Mutating a nanobody against a bacterial radical SAM protein

The surface covered by this nanobody was mostly helical. One stretch of helix offered acidic side chains, a threonine, a valine and an arginine. Another offered an aspartate and a leucine, and loops beside them added a proline and a glycine.

The target, a bacterial radical SAM protein or possibly one domain of it, had this sequence: MGLQVPLVYNTSGYDSTASLKELNGVINIYLPDLRYASDKWAKKFSHAPDYVVRARQAIKEMYRQVGDLVVDESDVAQTGLIVRHLILPNGLAGIEESLTWLVRELSPTVTVSIMSQYKPMHRAPRIPLLSRKITVDEHETVLQLLTDLGIENGWVQEMGSAEEYLPDFEREGHPFSPVPQGTEDSIPAKVFRGH

The starting nanobody had this one: QVQLVESGGGLVQAGGSLRLSCAASRSDLRIVFMGWYRQAPGKQRELVADITRSGYTIYADSVKGRFTIARDNAKNTAYLQMNSLKPEDTAVYYCNAFYNSGGRTDLWGQGTQVTVSS

Co-folded model of the target and the binder:
Amino acid sequence: MGLQVPLVYNTSGYDSTASLKELNGVINIYLPDLRYASDKWAKKFSHAPDYVVRARQAIKEMYRQVGDLVVDESDVAQTGLIVRHLILPNGLAGIEESLTWLVRELSPTVTVSIMSQYKPMHRAPRIPLLSRKITVDEHETVLQLLTDLGIENGWVQEMGSAEEYLPDFEREGHPFSPVPQGTEDSIPAKVFRGH
Amino acid sequence: QVQLVESGGGLVQAGGSLRLSCAASRSDLRIVFMGWYRQAPGKQRELVADITRSGYTIYADSVKGRFTIARDNAKNTAYLQMNSLKPEDTAVYYCNAFYNSGGRTDLWGQGTQVTVSS
């Protein structure tokens, strides 16, 4: 007997709620990015006007469809929402505002994946506020924020991980057009719970 | 059992000020948000202001610049300073706090009448 794996939708979060409603009952796991809390920075760095409203509406619809992350006995994800966030230097991603919004409007039980290995690539080295990696202090501030907001589900990438996360500030075509990919459609086998 | 103890409120003329206060009966709870909602007759309850443990504040557009929220985490107490009051601020003001106990658990005060006369 072959096992059915969950269908995973890996997205920038810049989806229309109308399109998402057509996916109700089809997608098991949503993996949206929540990259910015400021339309100014979203427009400037990713050419995405109205980003904050659109991303938040999309994430709310995803959460309505699939709820909090559910794993099986082997910690394999079965259904639910995982919100991804890449910490940017100088607070440019607005993680406090975004996490505060998630807790207030969804639930403190929401699962988050916090990525810490930003590396300036493409035109980012020439933009002073984006021309460095995050600092240990910036990382520690995020850990404290998760505690203060009562977020206990998810994981935070350790400083010094070999894997780098490269936002595409100069992608041709639609600025937030990530498509589900085979390897990125797979969910990690383990869910980390913070204490 | 945790209760919210509210004080402040009353009748004031337009342009005046009031200060609302709300204390959780247990100071050892790790309350995530404290704040106020208000409800005028015939209207839905709406957010006025919220504040997190870290001091991050959220205000309704209609009160920005006039109202200031603050909290004392050691006492689990929040304060709402309401300046430049307008007749449209007239409502019952409900203190709200929540904490995570396997999900969002909300606490609500009984409500405090604020009446702003013209």

Residues are numbered sequentially along each chain, not by an antibody convention. Every structure and every effect on binding described here was computed, and none was measured. Each candidate was made from the best design so far, the incumbent, and compared with it.

1. We began in CDR3 with N100I. The binder's Asn100 lay against the target's Pro108 and hydrogen-bonded to the backbone of Gly150. Predicted binding was weaker. Isoleucine kept the proline contact, but its hydrocarbon side chain could not make the hydrogen bond, which probably explained the loss. A bond from the binder's Arg104 to the backbone of the target's own Arg104 also disappeared.

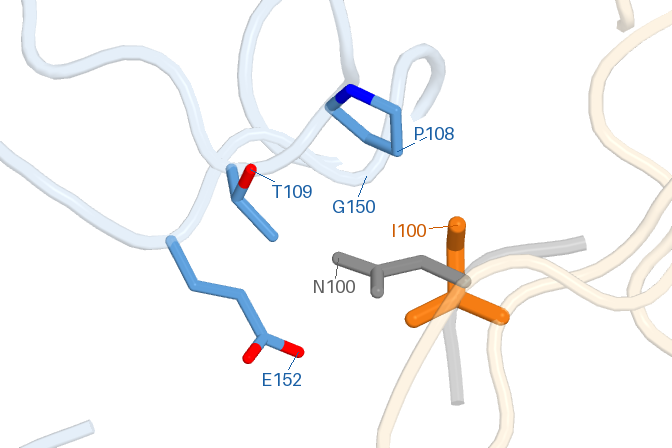
N100I near the target's Pro108 and Gly150, with the old side chain in gray, the new one in orange and target residues in blue. Each close-up shows one of several predicted models, with close polar atoms joined by dashes; the text follows the consensus of the predictions, so the two can differ.

2. Next came D50F+Y56S, both in CDR2. The binder's Asp50 formed a salt bridge with the target's Arg104, while its Tyr56 rested across the target's Glu96, Glu97 and Thr100. The pair was predicted to diminish binding greatly, and the model could not place the nanobody reliably. A charge and a broad ring had gone together, so this candidate could not tell us which mattered.

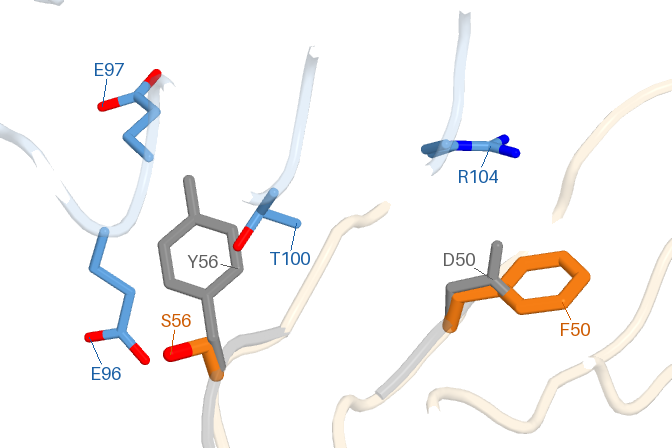
D50F+Y56S laid onto the incumbent's pose, with the target's Glu96, Glu97, Thr100 and Arg104.

3. D50F was then tried alone, changing only the aspartate paired with the target's Arg104. This candidate was far less likely to bind, by the model, and again had no trustworthy pose. So this mutation was sufficient to do the damage, presumably because it replaced the arginine's counter-charge with a bulky, uncharged ring.

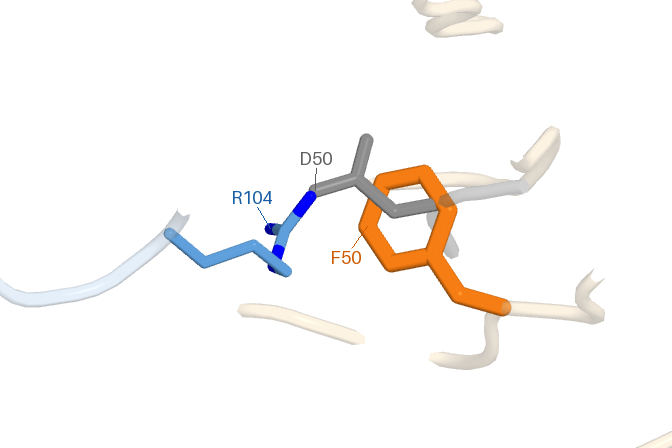
D50F beside the target's Arg104.

4. S54Y replaced a CDR2 serine that hydrogen-bonded to the target's Glu96. Predicted binding was essentially unchanged, and the incumbent stayed. The pose shifted, with the tyrosine touching the target's Glu96, Leu145 and Asp148 and hydrogen-bonding to that aspartate. The binder's Arg30 and Val32 gained contacts with Asp148, while other contacts, including that of Val32 with the target's Leu149, were lost. Gains and losses seem to have cancelled.

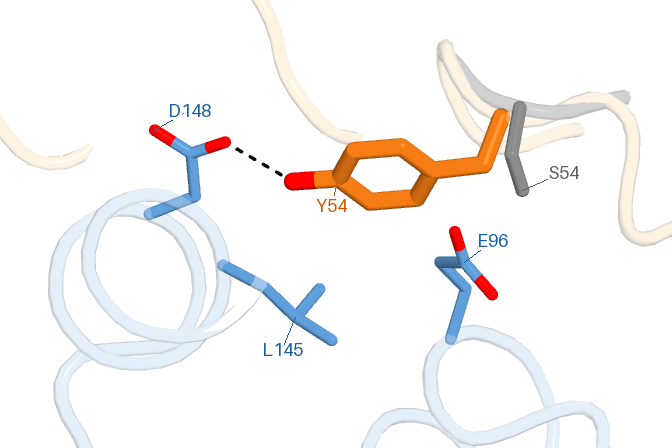
S54Y with the target's Glu96, Leu145 and Asp148, the old binder laid onto the new pose.

5. Y56D put an aspartate where the binder's ring covered the target's Glu96, Glu97 and Thr100. It was expected to reduce affinity sharply, and no dependable complex emerged. A short, negative side chain would cover little of that surface and would probably be repelled by the glutamates.

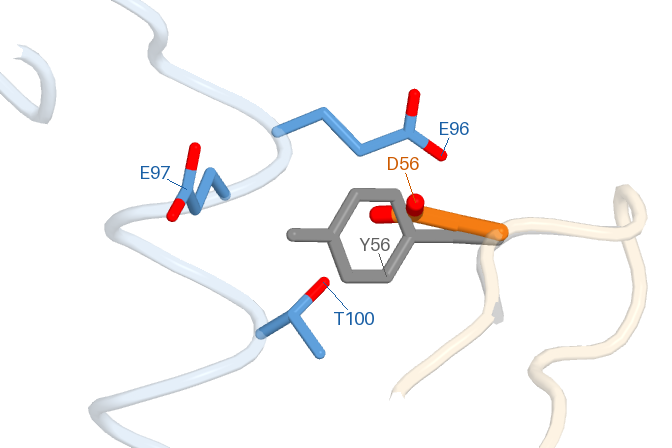
Y56D laid onto the incumbent's pose, with the target's Glu96, Glu97 and Thr100.

6. Back in CDR3, we had F98Y+N100L. The binder's Phe98 touched the target's Val103 and Pro108, and its Asn100 touched that proline and bonded to the Gly150 backbone. The candidate underperformed badly in silico, leaving the pose uncertain. Leucine could not supply asparagine's hydrogen bond, and the added hydroxyl may have suited the nonpolar patch poorly, but the effects could not be separated.

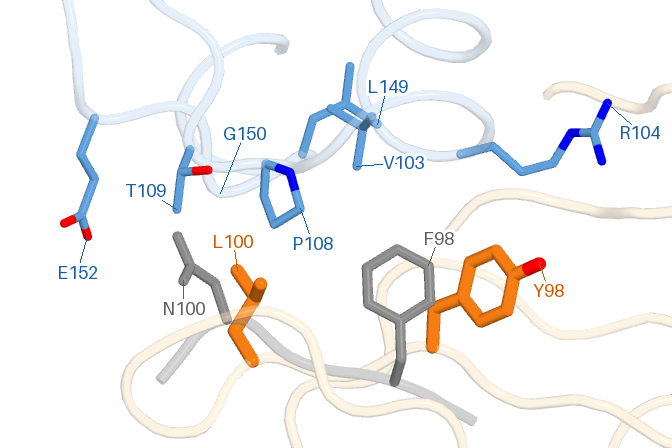
F98Y+N100L with the target's Val103, Pro108 and Gly150.

7. F33M changed a CDR1 phenylalanine that sat against the target's Thr100 and Arg104. Predicted binding was much stronger, and this candidate became the incumbent. Methionine kept both contacts, and the binder's Ile58 now reached the target's Arg104 too. Perhaps a long, flexible side chain fitted around the arginine better than a rigid ring, though the contacts changed little for so large a gain.

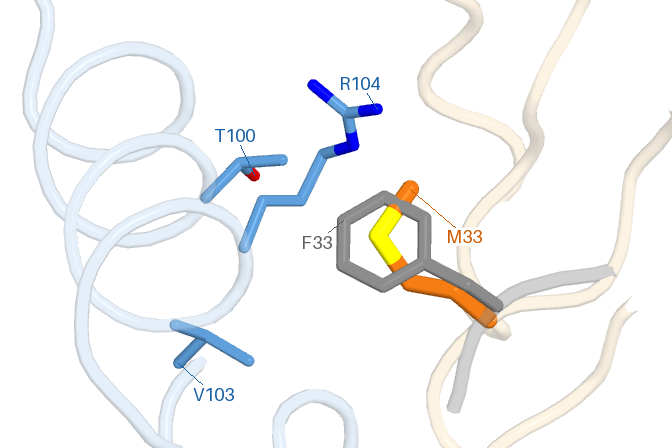
F33M with the target's Thr100, Val103 and Arg104.

8. With Met33 carried forward, N100S shortened the binder residue that met the target's Pro108 and the Gly150 backbone. The mutation was predicted to diminish binding. Serine still touched the proline but made no bond to the glycine, and the binder's Leu47 replaced Ile58 against the target's Arg104. Being polar was apparently not enough without asparagine's reach.

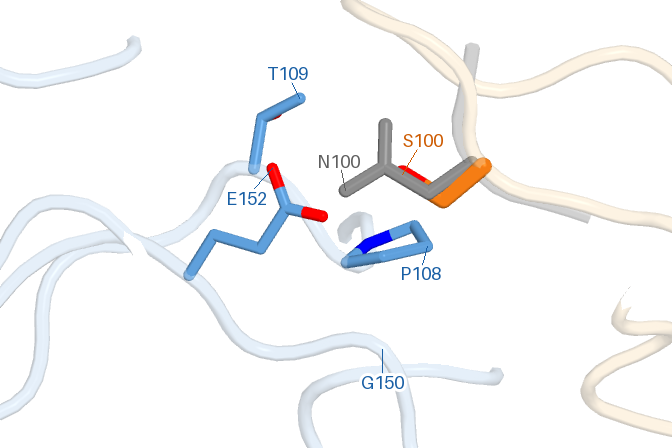
N100S with the target's Pro108 and Gly150.

9. N100Y put a larger side chain in place of the same asparagine, beside the target's Pro108 and Gly150. By the model, the candidate was much less likely to bind, and its position on the target was unresolved. Tyrosine can hydrogen-bond, but its hydroxyl lies beyond a ring that may have been too large for this spot.

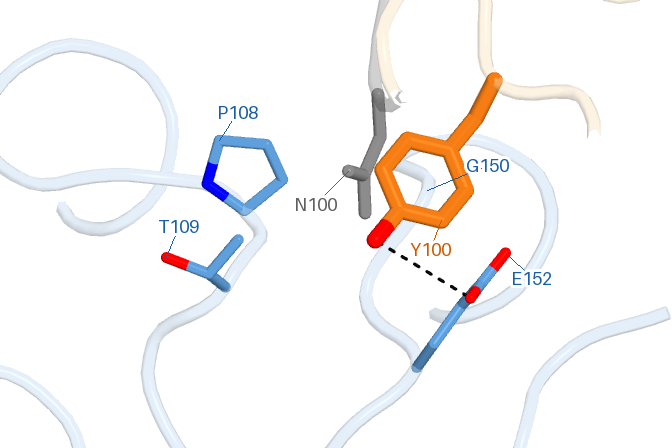
N100Y with the target's Pro108, Thr109, Gly150 and Glu152.

10. Y56R brought a positive charge to where the binder's tyrosine lay over the target's Glu96, Glu97 and Thr100. Predicted binding was far weaker. Arginine kept those contacts and even formed a salt bridge with Glu96. Elsewhere, however, the binder's Met33 lost the target's Thr100, and its framework Tyr37 lost a hydrogen bond to the target's Arg104. The new charge pair seemingly did not repay the disturbance nearby.

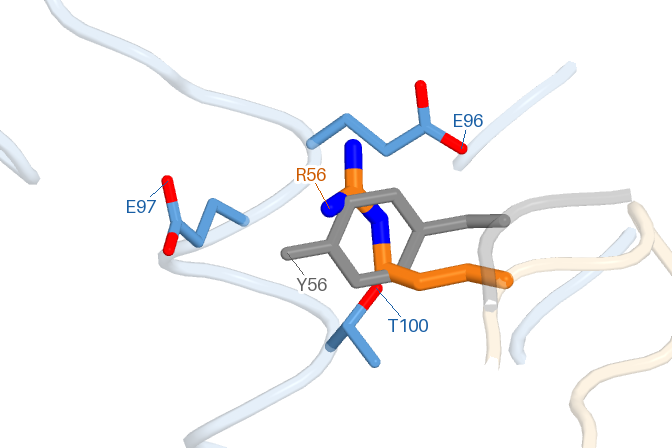
Y56R with the target's Glu96, Glu97 and Thr100.

11. M33T swapped the methionine touching the target's Thr100 and Arg104 for a short, branched residue. It was expected to reduce affinity substantially. The new threonine touched only the arginine, although the binder's Thr52 picked up the target's Thr100. Position 33 appeared to need length as well as flexibility.

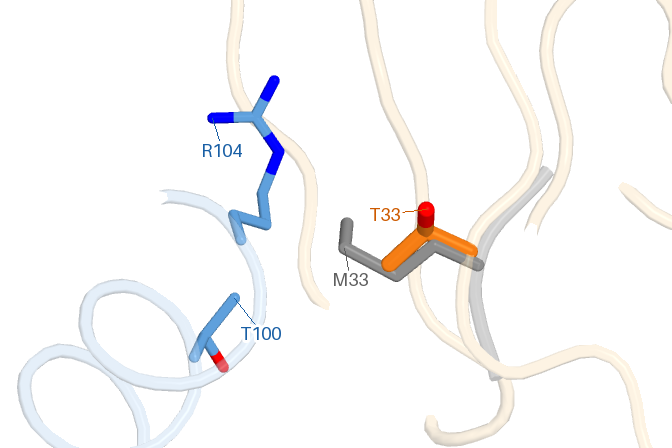
M33T with the target's Thr100 and Arg104.

12. R30Q neutralized a CDR1 arginine that formed a salt bridge with the target's Asp148. The candidate performed about equally in silico and was not kept. Glutamine made no lasting contact with the target, so the bridge had probably been worth little, as is common when water competes for the charges.

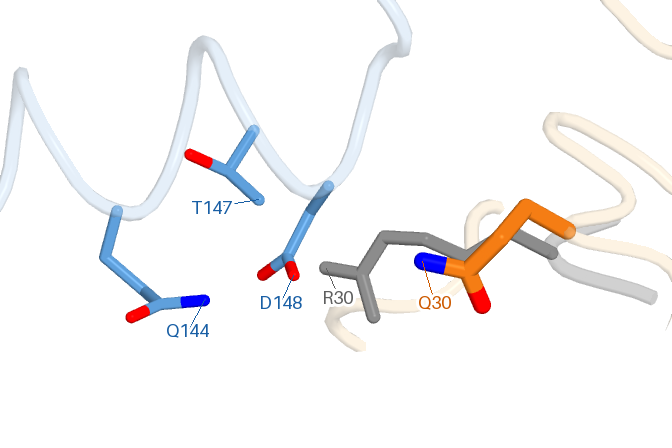
R30Q with the target's Gln144, Thr147 and Asp148.

13. Y56K+F98L replaced the binder's tyrosine over the target's Glu96, Glu97 and Thr100, and its phenylalanine against Val103 and Pro108. Predicted binding stayed about level, so the incumbent remained. Lysine left Thr100 but touched both glutamates, forming a salt bridge with Glu97, and leucine kept the nonpolar contacts. The target's Arg104 lost the binder's Tyr37 and Ile58, gained a hydrogen bond from its Asn96, and came close to the like charge of the binder's Arg104. The contacts did not clearly explain why lysine was tolerated when arginine was not, and F98L may have compensated.

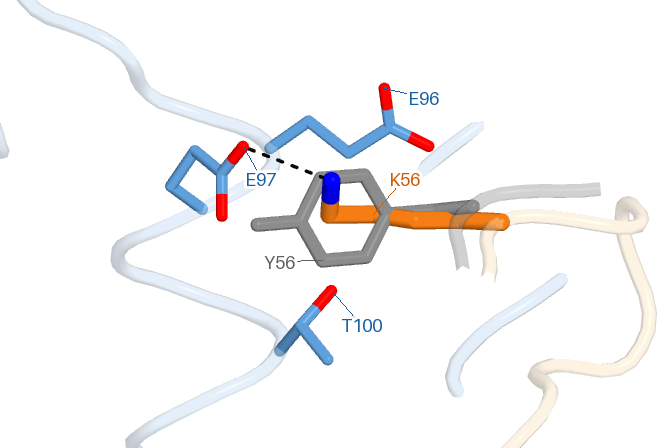
Y56K with the target's Glu96, Glu97 and Thr100.

14. V32D placed a charge at the CDR1 valine that touched the target's Leu149. The mutation was predicted to diminish binding severely. The pose shifted, and the aspartate lay by the target's Pro108 instead. The binder's Ser54 and Tyr56 found new hydrogen bonds, but its Arg30 and Arg53 lost their contacts with the target's Asp148, and Met33 left the target's Thr100. A carboxylate was probably a poor neighbor for a leucine that adjoins another acid.

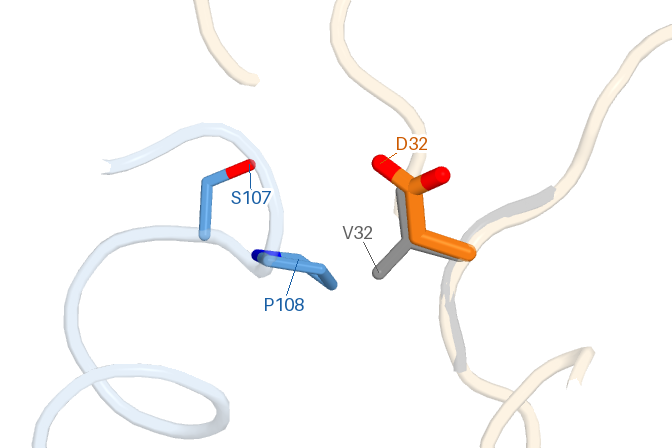
V32D with the target's Ser107 and Pro108, the old binder laid onto the new pose.

15. R30H+T52S altered the arginine paired with the target's Asp148 and the CDR2 threonine that touched its Leu149. The pair was expected to enhance affinity, and this candidate became the incumbent. Histidine lay against the target's Thr147 and hydrogen-bonded to the backbone of Thr147 and Asp148. Serine only grazed the target's Glu96 and Leu149, and the binder's Phe98 gained contact with the target's Arg104. The backbone bonds were a plausible source of the gain, but neither mutation was tested alone.

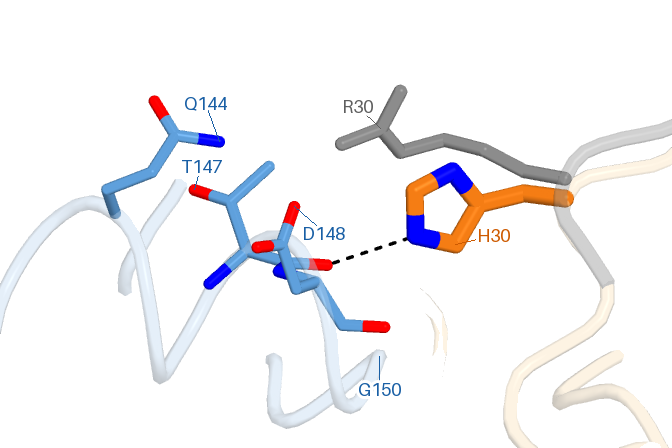
R30H with the target's Gln144, Thr147, Asp148 and Gly150.

16. V32Y+S52T enlarged the valine against the target's Leu149 and restored threonine where the serine brushed Glu96 and Leu149. The candidate underperformed by a wide margin in silico, and the model settled on no convincing arrangement. Threonine had been tolerated in earlier incumbents, which made crowding by the tyrosine the likelier cause, though that mutation was not isolated.

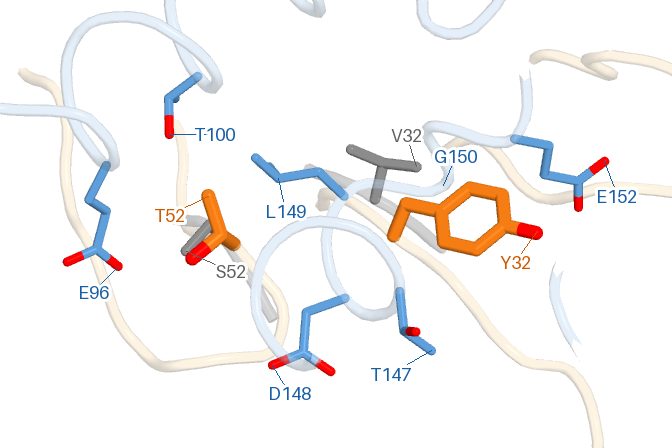
V32Y+S52T with the target's Glu96, Thr100, Asp148 and Leu149.

The best design overall was candidate 15, which carried R30H+F33M+T52S. Its interface was modelled with confidence, and its predicted binding was much stronger than that of the starting nanobody.

Its sequence was: QVQLVESGGGLVQAGGSLRLSCAASRSDLHIVMMGWYRQAPGKQRELVADISRSGYTIYADSVKGRFTIARDNAKNTAYLQMNSLKPEDTAVYYCNAFYNSGGRTDLWGQGTQVTVSS

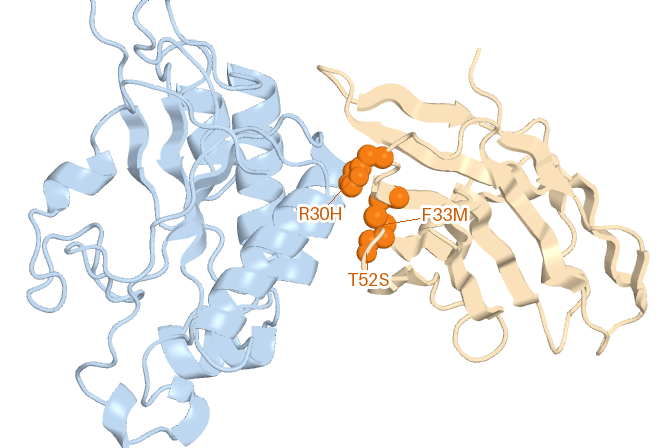
The final complex, with the target in pale blue, the binder in pale orange and the side chains that differ from the start as orange spheres.

So what did this target want? The predictions favored a binder that surrounded the target's Arg104, with Asp50 supplying the counter-charge, Tyr37 a hydrogen bond, and Ile58, Phe98 and a long, flexible Met33 the nonpolar contacts. They favored a small hydrophobic residue at binder position 32 against the target's Leu149, and tyrosine at 56 across its Glu96, Glu97 and Thr100. They also favored side chains able to reach the target's backbone: asparagine at binder position 100 for Gly150 and, in combination with Ser52, histidine at 30 for Thr147 and Asp148.

Binder positions 30 and 54 tolerated change, as did 56 and 98 when they became lysine and leucine together. The predictions argued against a ring in place of Asp50, an acid at 32 or 56, arginine at 56, a short residue at 33, every replacement tried for Asn100 and probably bulk at 32. On this surface, a new salt bridge was no guarantee of stronger predicted binding.